Design review of a nanobody against the Gnk2-homologous domain of an Arabidopsis receptor-like kinase

The target was a Gnk2-homologous domain from putative cysteine-rich receptor-like protein kinase 31 of Arabidopsis thaliana. The site lay mainly on two helices and mixed exposed hydrophobic side chains with polar and acidic ones.

Target sequence: LEPTHAVYNTMRFQGNLTAYTRTWDAFMNFMFTRVGQTRYLADISPRINQEPLSPDLIYALMQCIPGISSEDCETCLGKCVDDYQSCCNGFIGGVVNKPVCYFRWDGYKY

Starting nanobody: QVQLVESGGGLVQAGGSLRLSCAASGRIDSNYIMAWFRQAPGKEREFVAAVDWDGITDYADSVKGRFTISRDNAKNTVFLQMNSLKPEDTAVYYCAAREISRGGSQRPRKFYWGQGTQVTVSS

Here is the predicted structure of the unmutated complex.
Amino acid sequence: LEPTHAVYNTMRFQGNLTAYTRTWDAFMNFMFTRVGQTRYLADISPRINQEPLSPDLIYALMQCIPGISSEDCETCLGKCVDDYQSCCNGFIGGVVNKPVCYFRWDGYKY
Amino acid sequence: QVQLVESGGGLVQAGGSLRLSCAASGRIDSNYIMAWFRQAPGKEREFVAAVDWDGITDYADSVKGRFTISRDNAKNTVFLQMNSLKPEDTAVYYCAAREISRGGSQRPRKFYWGQGTQVTVSS
Repeated sequence: LEPTHAVYNTMRFQGNLTAYTRTWDAFMNFMFTRVGQTRYLADISPRINQEPLSPDLIYALMQCIPGISSEDCETCLGKCVDDYQSCCNGFIGGVVNKPVCYFRWDGYKY
Repeated sequence: QVQLVESGGGLVQAGGSLRLSCAASGRIDSNYIMAWFRQAPGKEREFVAAVDWDGITDYADSVKGRFTISRDNAKNTVFLQMNSLKPEDTAVYYCAAREISRGGSQRPRKFYWGQGTQVTVSS
């Protein structure tokens, strides 16, 4: 019931939290549109409120181990995102590691 | 249920343009991301572009700057404008729709797929 291993950056987003949350929700839905097909995805959140001058707020990595199904990969990664969101805290980054998948996000580009 | 029908494929010379359309039946609303995927012979299906209800887009790197996805929510239709086409863009193009998660549990959502439309780009 608890995450296998999770570490969060305890600094919270300091700007417009409504904009951050909207960006996060859109970003996760776009990542989940792709990651089941690729099993590995590193990407940057979309710019929602301010075309080309908006700073990139969220960098994320999702990956699954080789050989699991698209559905199992998405299930595992969905649990990673749910673990973060159950904290509901606007932390600017973290890692959630589970036996078959890995989720990382950060407010800085890697 | 959602059913998807693509049109607009065909044969075009390199450097040319095509516009693909995808008409959705059933209910496409703010709960769906619409996307285009493509599959060339002997290759795995790959992501091309996606657009949500609010018009926010995502593109594969190989098509950024050349392809534009859009949707007309009133007509329940999604489009892919393909410019500066290359022989490498030759593929069957599939329209897809996927229900989004809103603030709740993330769980697998199935894709609804169209039948595909052939795009052939000759040298």

Numbering runs sequentially along each chain and follows no antibody scheme. All structures were computed, and every change in binding reflects a model's assessment of the predicted interface, not a measurement.

At the start, the nanobody's CDR2 gathered around target Phe30, while CDR3 reached from target Asn29 and Phe32 across to the helix carrying Glu74 and Asp82. Each round made substitutions in the best nanobody so far, called the template.

In round 1, the Asp58Glu and Arg98Val variant was set against the template, and its predicted binding was indistinguishable. Glu58 still touched target Phe30 but lost the salt bridge to Arg34, and Val98 gave up the bridge to target Glu74 and barely reached Thr33. Binder Arg109 picked up contacts with target Asn29 and Phe32, which may have compensated. The template was unchanged.

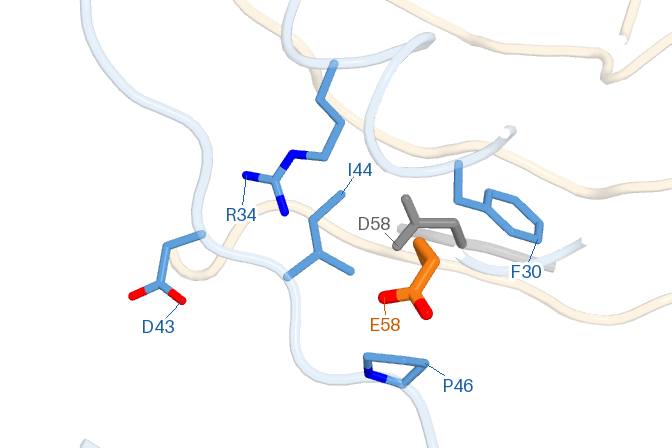
Asp58Glu near target Phe30, Arg34 and Asp43, with the old side chain gray, the new one orange and target residues blue. Here and below, any dashes link polar atoms that lie close in one sampled model; only those that persist from model to model count as bonds in the text.

Round 2 paired Arg98Phe with Gln106Tyr, which greatly weakened the predicted interaction. Arg98 had paired with target Glu74, and Gln106 had lain against target Phe32, Gly78, Val81 and Asp82. The model could not place the variant reliably, leaving it unclear which aromatic ring was responsible, and both were dropped.

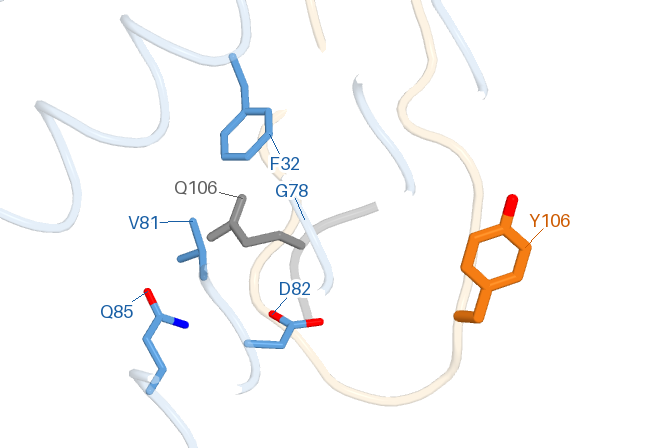
Gln106Tyr laid onto the template's pose, beside target Phe32, Gly78, Val81 and Asp82.

For Ile33Arg with Ile56Arg, in round 3, predicted binding strength seemed far lower than for the template. Both isoleucines had rested on target Phe30, with Ile56 also reaching Pro46 and Ile48. No dependable pose emerged, plausibly because long, charged side chains suited this hydrophobic patch poorly. Neither was kept.

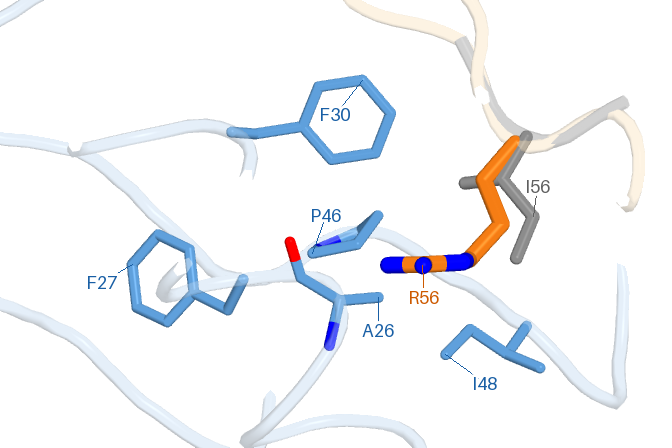
Ile56Arg laid onto the template's pose, near target Phe30, Pro46 and Ile48.

Round 4 tried Arg109Thr alone, and it sharply lowered predicted affinity. Arg109 had only grazed target Glu74, so its contacts did not explain why the variant lacked a credible pose. It may have supported the shape of CDR3 or offered favorable charge near an acidic helix. Arg109 stayed.

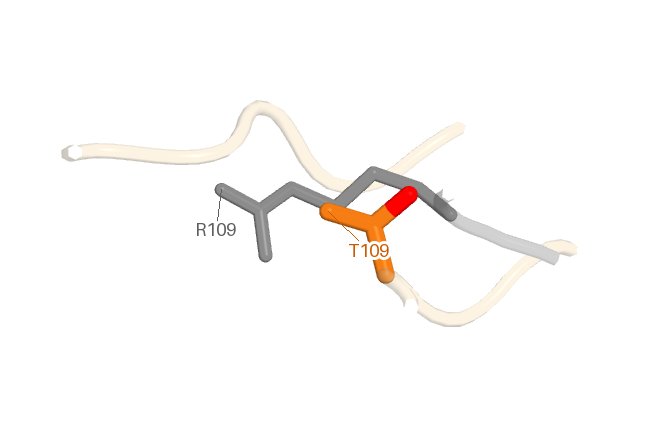
Arg109Thr laid onto the template's pose, with no target residue close enough to be drawn.

When the Asp54Leu and Ile100Val variant was compared with the template in round 5, its modelled binding was inferior. Leu54 lost the marginal contact Asp54 had made with target Arg22, and the shorter Val100 withdrew from target Asn29. Binder Arg98 also traded its bridge to target Glu74 for a hydrogen bond to Asn29. The cost could not be assigned to either substitution, and both were discarded.

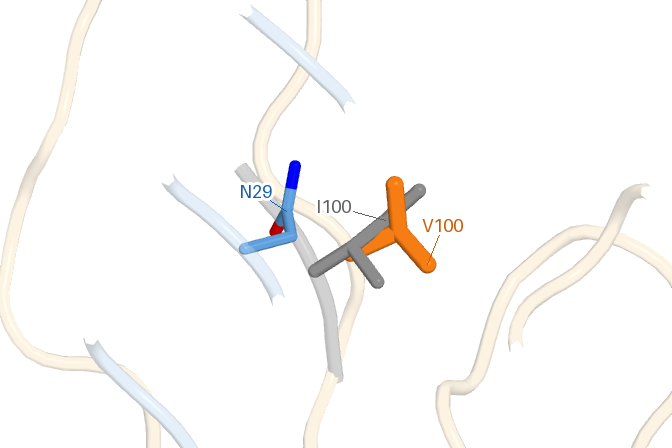
Ile100Val beside target Asn29.

Round 6 combined Asp58Ala and Gln106Trp, which strengthened the predicted interaction. Trp106 kept the glutamine's contacts, spread onto target Asp25, Met28 and Asn29, and hydrogen-bonded to Gln85. Ala58 stayed on target Phe30, giving up the bridge to Arg34 but removing a negative charge near Asp43. Broader packing or reduced repulsion could have outweighed that loss and the loss of binder Arg98's bridge to target Glu74. This variant became the template.

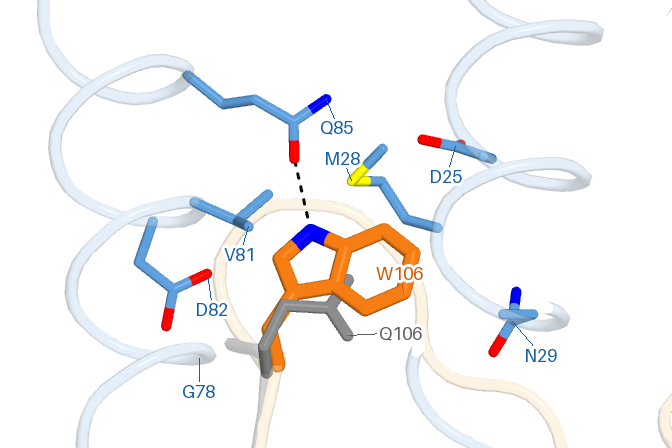
Gln106Trp among target Asp25, Met28, Asn29, Val81, Asp82 and Gln85.

With Phe111Trp in round 7, computed binding strength seemed level with the template. The larger ring lay against target Thr33 just as the smaller had, finding no new partner. Binder Ile33 also came to touch that threonine, to no evident benefit. Phe111 was retained.

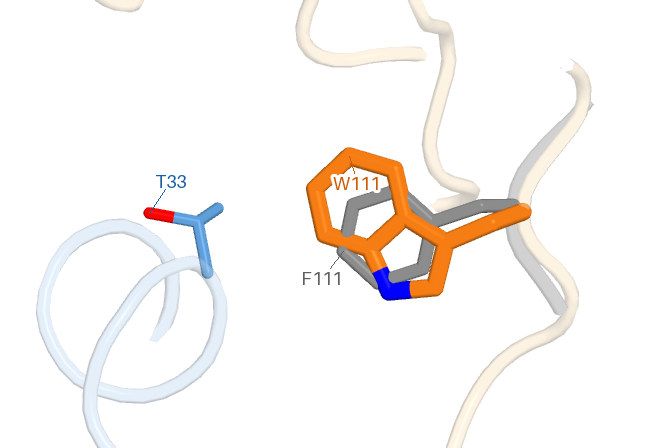
Phe111Trp next to target Thr33.

Round 8 introduced Ala50Trp and Trp106Asn, and predicted affinity fell steeply. The variant could not be placed with confidence. Ala50 had sat against target Phe30, where tryptophan may not have fitted, and asparagine was probably too short to cover the surface Trp106 had spanned. The pair was set aside.

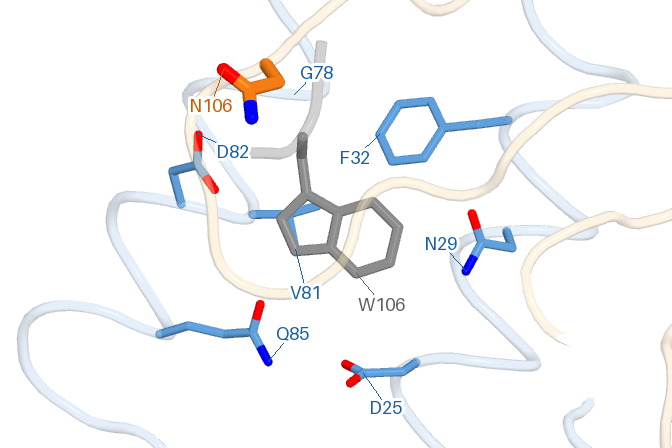
Trp106Asn laid onto the template's pose, near target Asp25, Phe32, Val81 and Asp82.

In round 9, the Asp52Asn and Ile56Leu variant was weighed against the template, and its predicted binding was superior. The partners at these positions were unchanged: both residues touched target Phe30, and Leu56 also met Pro46. Removing a charge beside the aromatic ring, or moving the branch point of the aliphatic side chain, may have improved the fit. Both were carried into the new template.

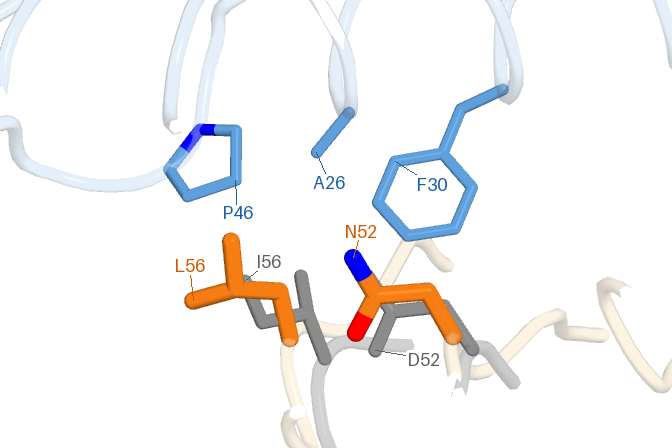
Ile56Leu and Asp52Asn around target Ala26, Phe30 and Pro46.

Round 10 tested Ile33Val with Phe111Thr, which left the predicted interaction essentially alone. Val33 held on to target Phe30 but no longer reached Asn29, and Thr111 lost its hold on target Thr33, while binder Phe37 gained contact with target Gln37. Together with round 7, this suggested that position 111 was permissive. The template stood.

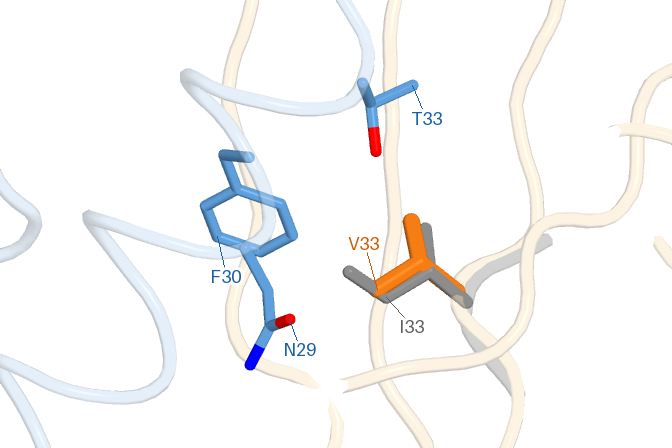
Ile33Val near target Asn29, Phe30 and Thr33.

For Trp106Arg in round 11, predicted binding strength seemed higher than for the template. Arginine gave up packing on target Met28 and Asn29 but still lay along Phe32, Gly78 and Val81 and kept the hydrogen bonds to Asp82 and Gln85. It added salt bridges to target Asp25 and Asp82, so its long stem and charged tip appeared to suit a hydrophobic surface edged with acids. Elsewhere, binder Lys64 paired with target Asp43, and binder Ser101 gained a hydrogen bond to target Asn29. This became the template.

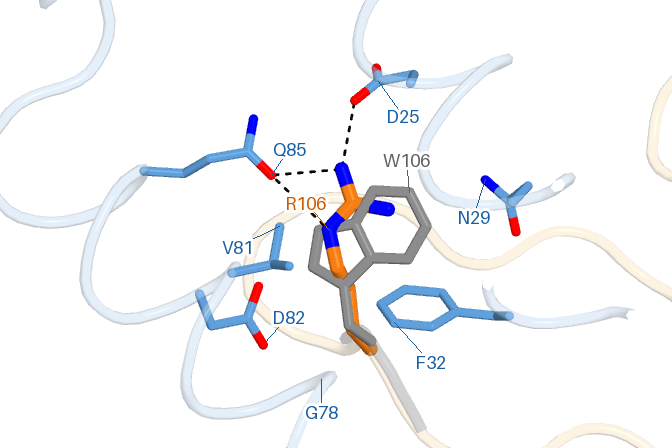
Trp106Arg with target Asp25, Phe32, Val81, Asp82 and Gln85.

Round 12 made Pro108Asp, which lowered predicted affinity drastically. Proline had nestled against target Glu71, Glu74 and Thr75, whereas aspartate made no lasting contact, and the bonds gained by binder Lys64 and Ser101 disappeared. Repulsion from the glutamates and a looser loop were both plausible causes. Pro108 remained.

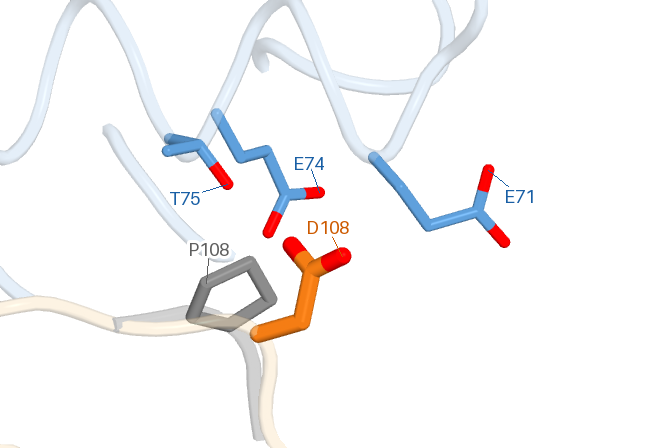
Pro108Asp facing target Glu71, Glu74 and Thr75.

The Leu56Ile reversion of round 13 was set against the template, and its modelled binding was far inferior. Leucine by now touched target Ala26 as well as Phe30 and Pro46. Isoleucine missed Ala26, and the Lys64 and Ser101 bonds were again lost. Side-chain shape apparently mattered here, suggesting that leucine had contributed in round 9. Leu56 was kept.

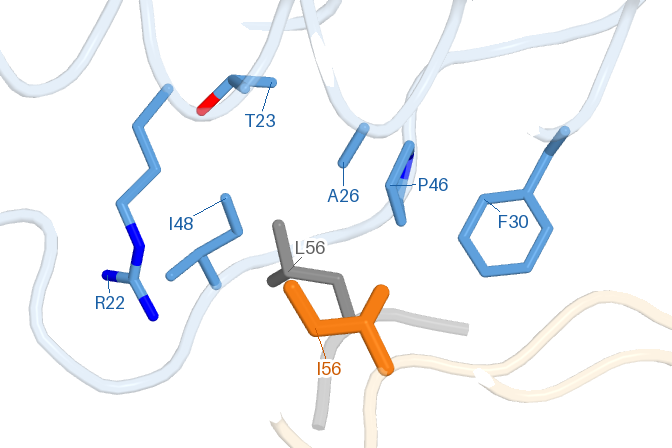
Leu56Ile beside target Ala26, Phe30 and Pro46.

Round 14 examined Pro108Leu, which severely weakened the predicted interaction. Leucine touched target Glu71 and Glu74 but not Thr75, and binder Arg106 lost its contacts with target Asp25 and Val81. Since a neutral replacement also fared badly, charge alone could not account for this position, and proline's rigid ring probably helped hold CDR3 in place. The substitution was dropped.

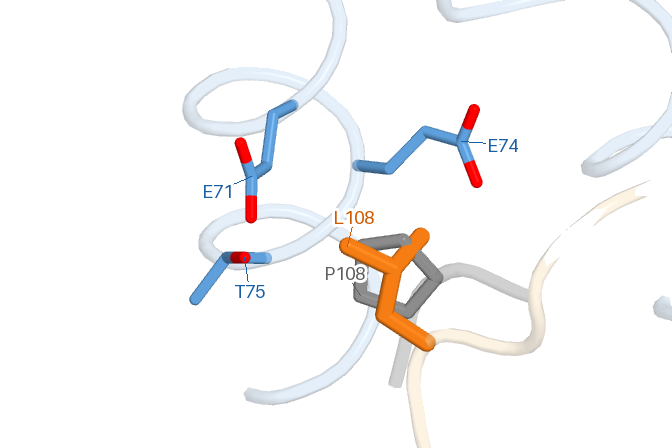
Pro108Leu against target Glu71, Glu74 and Thr75.

With Ser101Ala in round 15, predicted binding strength seemed much lower than for the template. The backbone hydrogen bond to target Asn29 survived, but the side-chain bond went with the hydroxyl. Binder Gly104 lost its backbone bond to target Asp82, and Arg106 its salt bridge there, suggesting that the serine helped position the loop. Ser101 stayed.

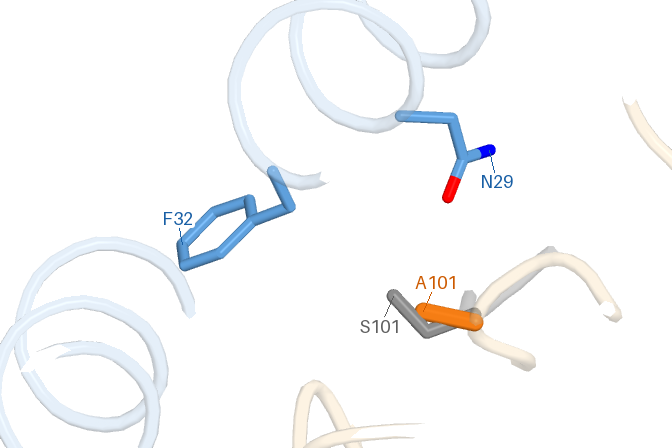
Ser101Ala near target Asn29 and Phe32.

Round 16 joined Ile33Val to Asn52Phe, and predicted affinity dropped heavily. Val33 lost target Asn29, while Phe52 reached target Ala26 as well as Phe30. The nanobody shifted, breaking bonds to target Phe32, Gln37 and Asp43. Valine had been tolerated in round 10, making the bulky ring the likelier cause, though it was not tested alone. Neither was adopted.

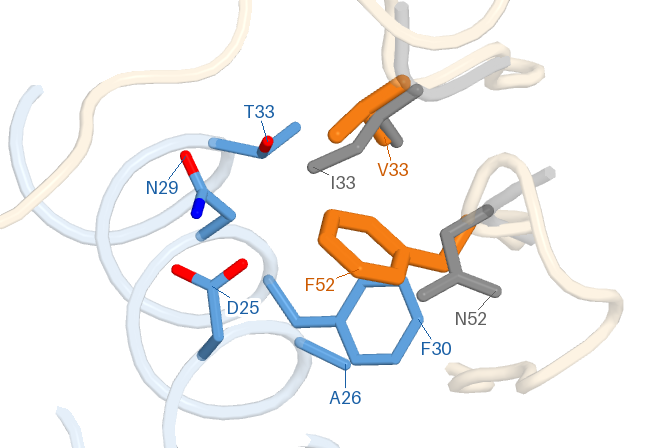
Asn52Phe and Ile33Val near target Ala26, Asn29, Phe30 and Thr33.

In round 17, the Arg98Leu and Gly104Glu variant was compared with the template, and its predicted binding was far poorer. Arg98 had bonded to the backbone of target Phe32 and paired with Glu74, and the Gly104 backbone had bonded to target Asp82. The variant took a different pose, with Leu98 on target Pro99 and Glu104 making no stable contact. Arg98 had been replaced without net loss in round 1, so an acid near Asp82 was a reasonable but unproven suspect. The template was retained.

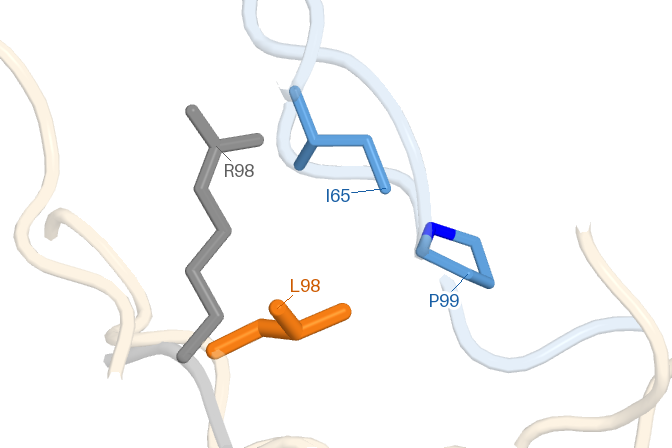
Arg98Leu with the template laid onto the new pose, near target Ile65 and Pro99.

Round 18 tried Arg106Tyr, which weakened the predicted interaction. Tyrosine covered target Met28, Phe32, Gly78 and Val81 and hydrogen-bonded to Asp25, but lost the salt bridges and the bonds to Asp82 and Gln85. Aromatic packing apparently could not replace that polar network, and Arg106 stayed.

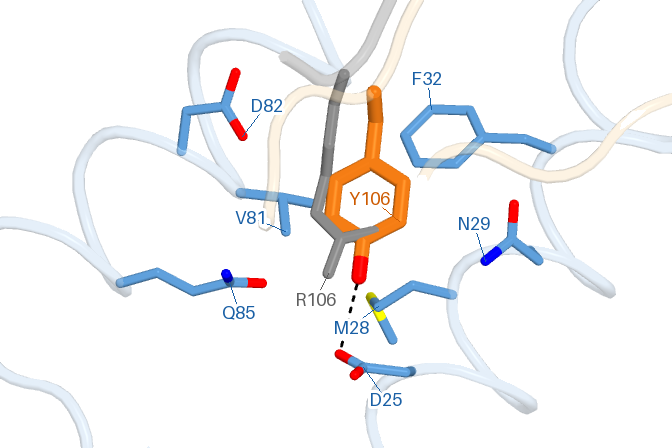
Arg106Tyr among target Asp25, Met28, Phe32, Val81 and Asp82.

The best design overall was the round 11 template, carrying Asp52Asn, Ile56Leu, Asp58Ala and Gln106Arg relative to the start. Its interface was modelled with confidence, and its predicted binding was far better than that of the starting nanobody.

Final nanobody: QVQLVESGGGLVQAGGSLRLSCAASGRIDSNYIMAWFRQAPGKEREFVAAVNWDGLTAYADSVKGRFTISRDNAKNTVFLQMNSLKPEDTAVYYCAAREISRGGSRRPRKFYWGQGTQVTVSS

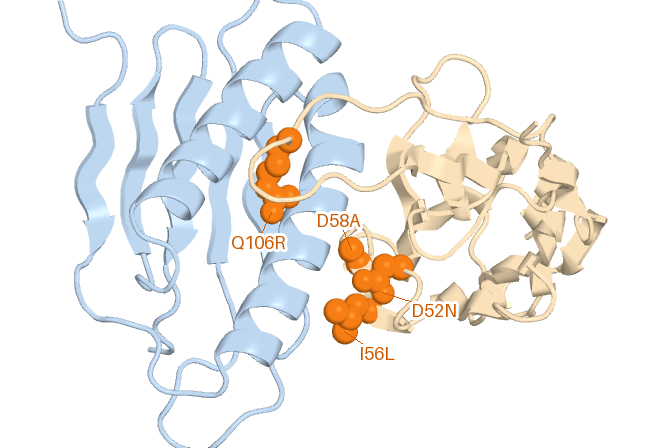
The final complex, with the target pale blue, the binder pale orange and side chains that differ from the start as orange spheres.

The predictions favored a binder that engaged two areas of this target. Around target Phe30, they favored compact, uncharged side chains, most clearly leucine at binder position 56, which also reached target Ala26 and Pro46. Ala50, Asn52 and Ala58 completed that surface, although none was tested alone. Between target Asp25 and Asp82, they favored arginine at binder position 106 over tryptophan or tyrosine, with its stem on target Phe32 and Val81 and its charge meeting the acids.

The predictions also favored keeping the binder's CDR3 supports: the Ser101 hydroxyl toward target Asn29, Pro108 against target Glu71, Glu74 and Thr75, and Arg109 despite its slight contact. Binder position 111 appeared to tolerate both larger and smaller residues. Isoleucine at 56 was disfavored, as were variants with added acids in CDR3. On the evidence of paired substitutions, arginines or new bulky rings crowding target Phe30 were also best avoided.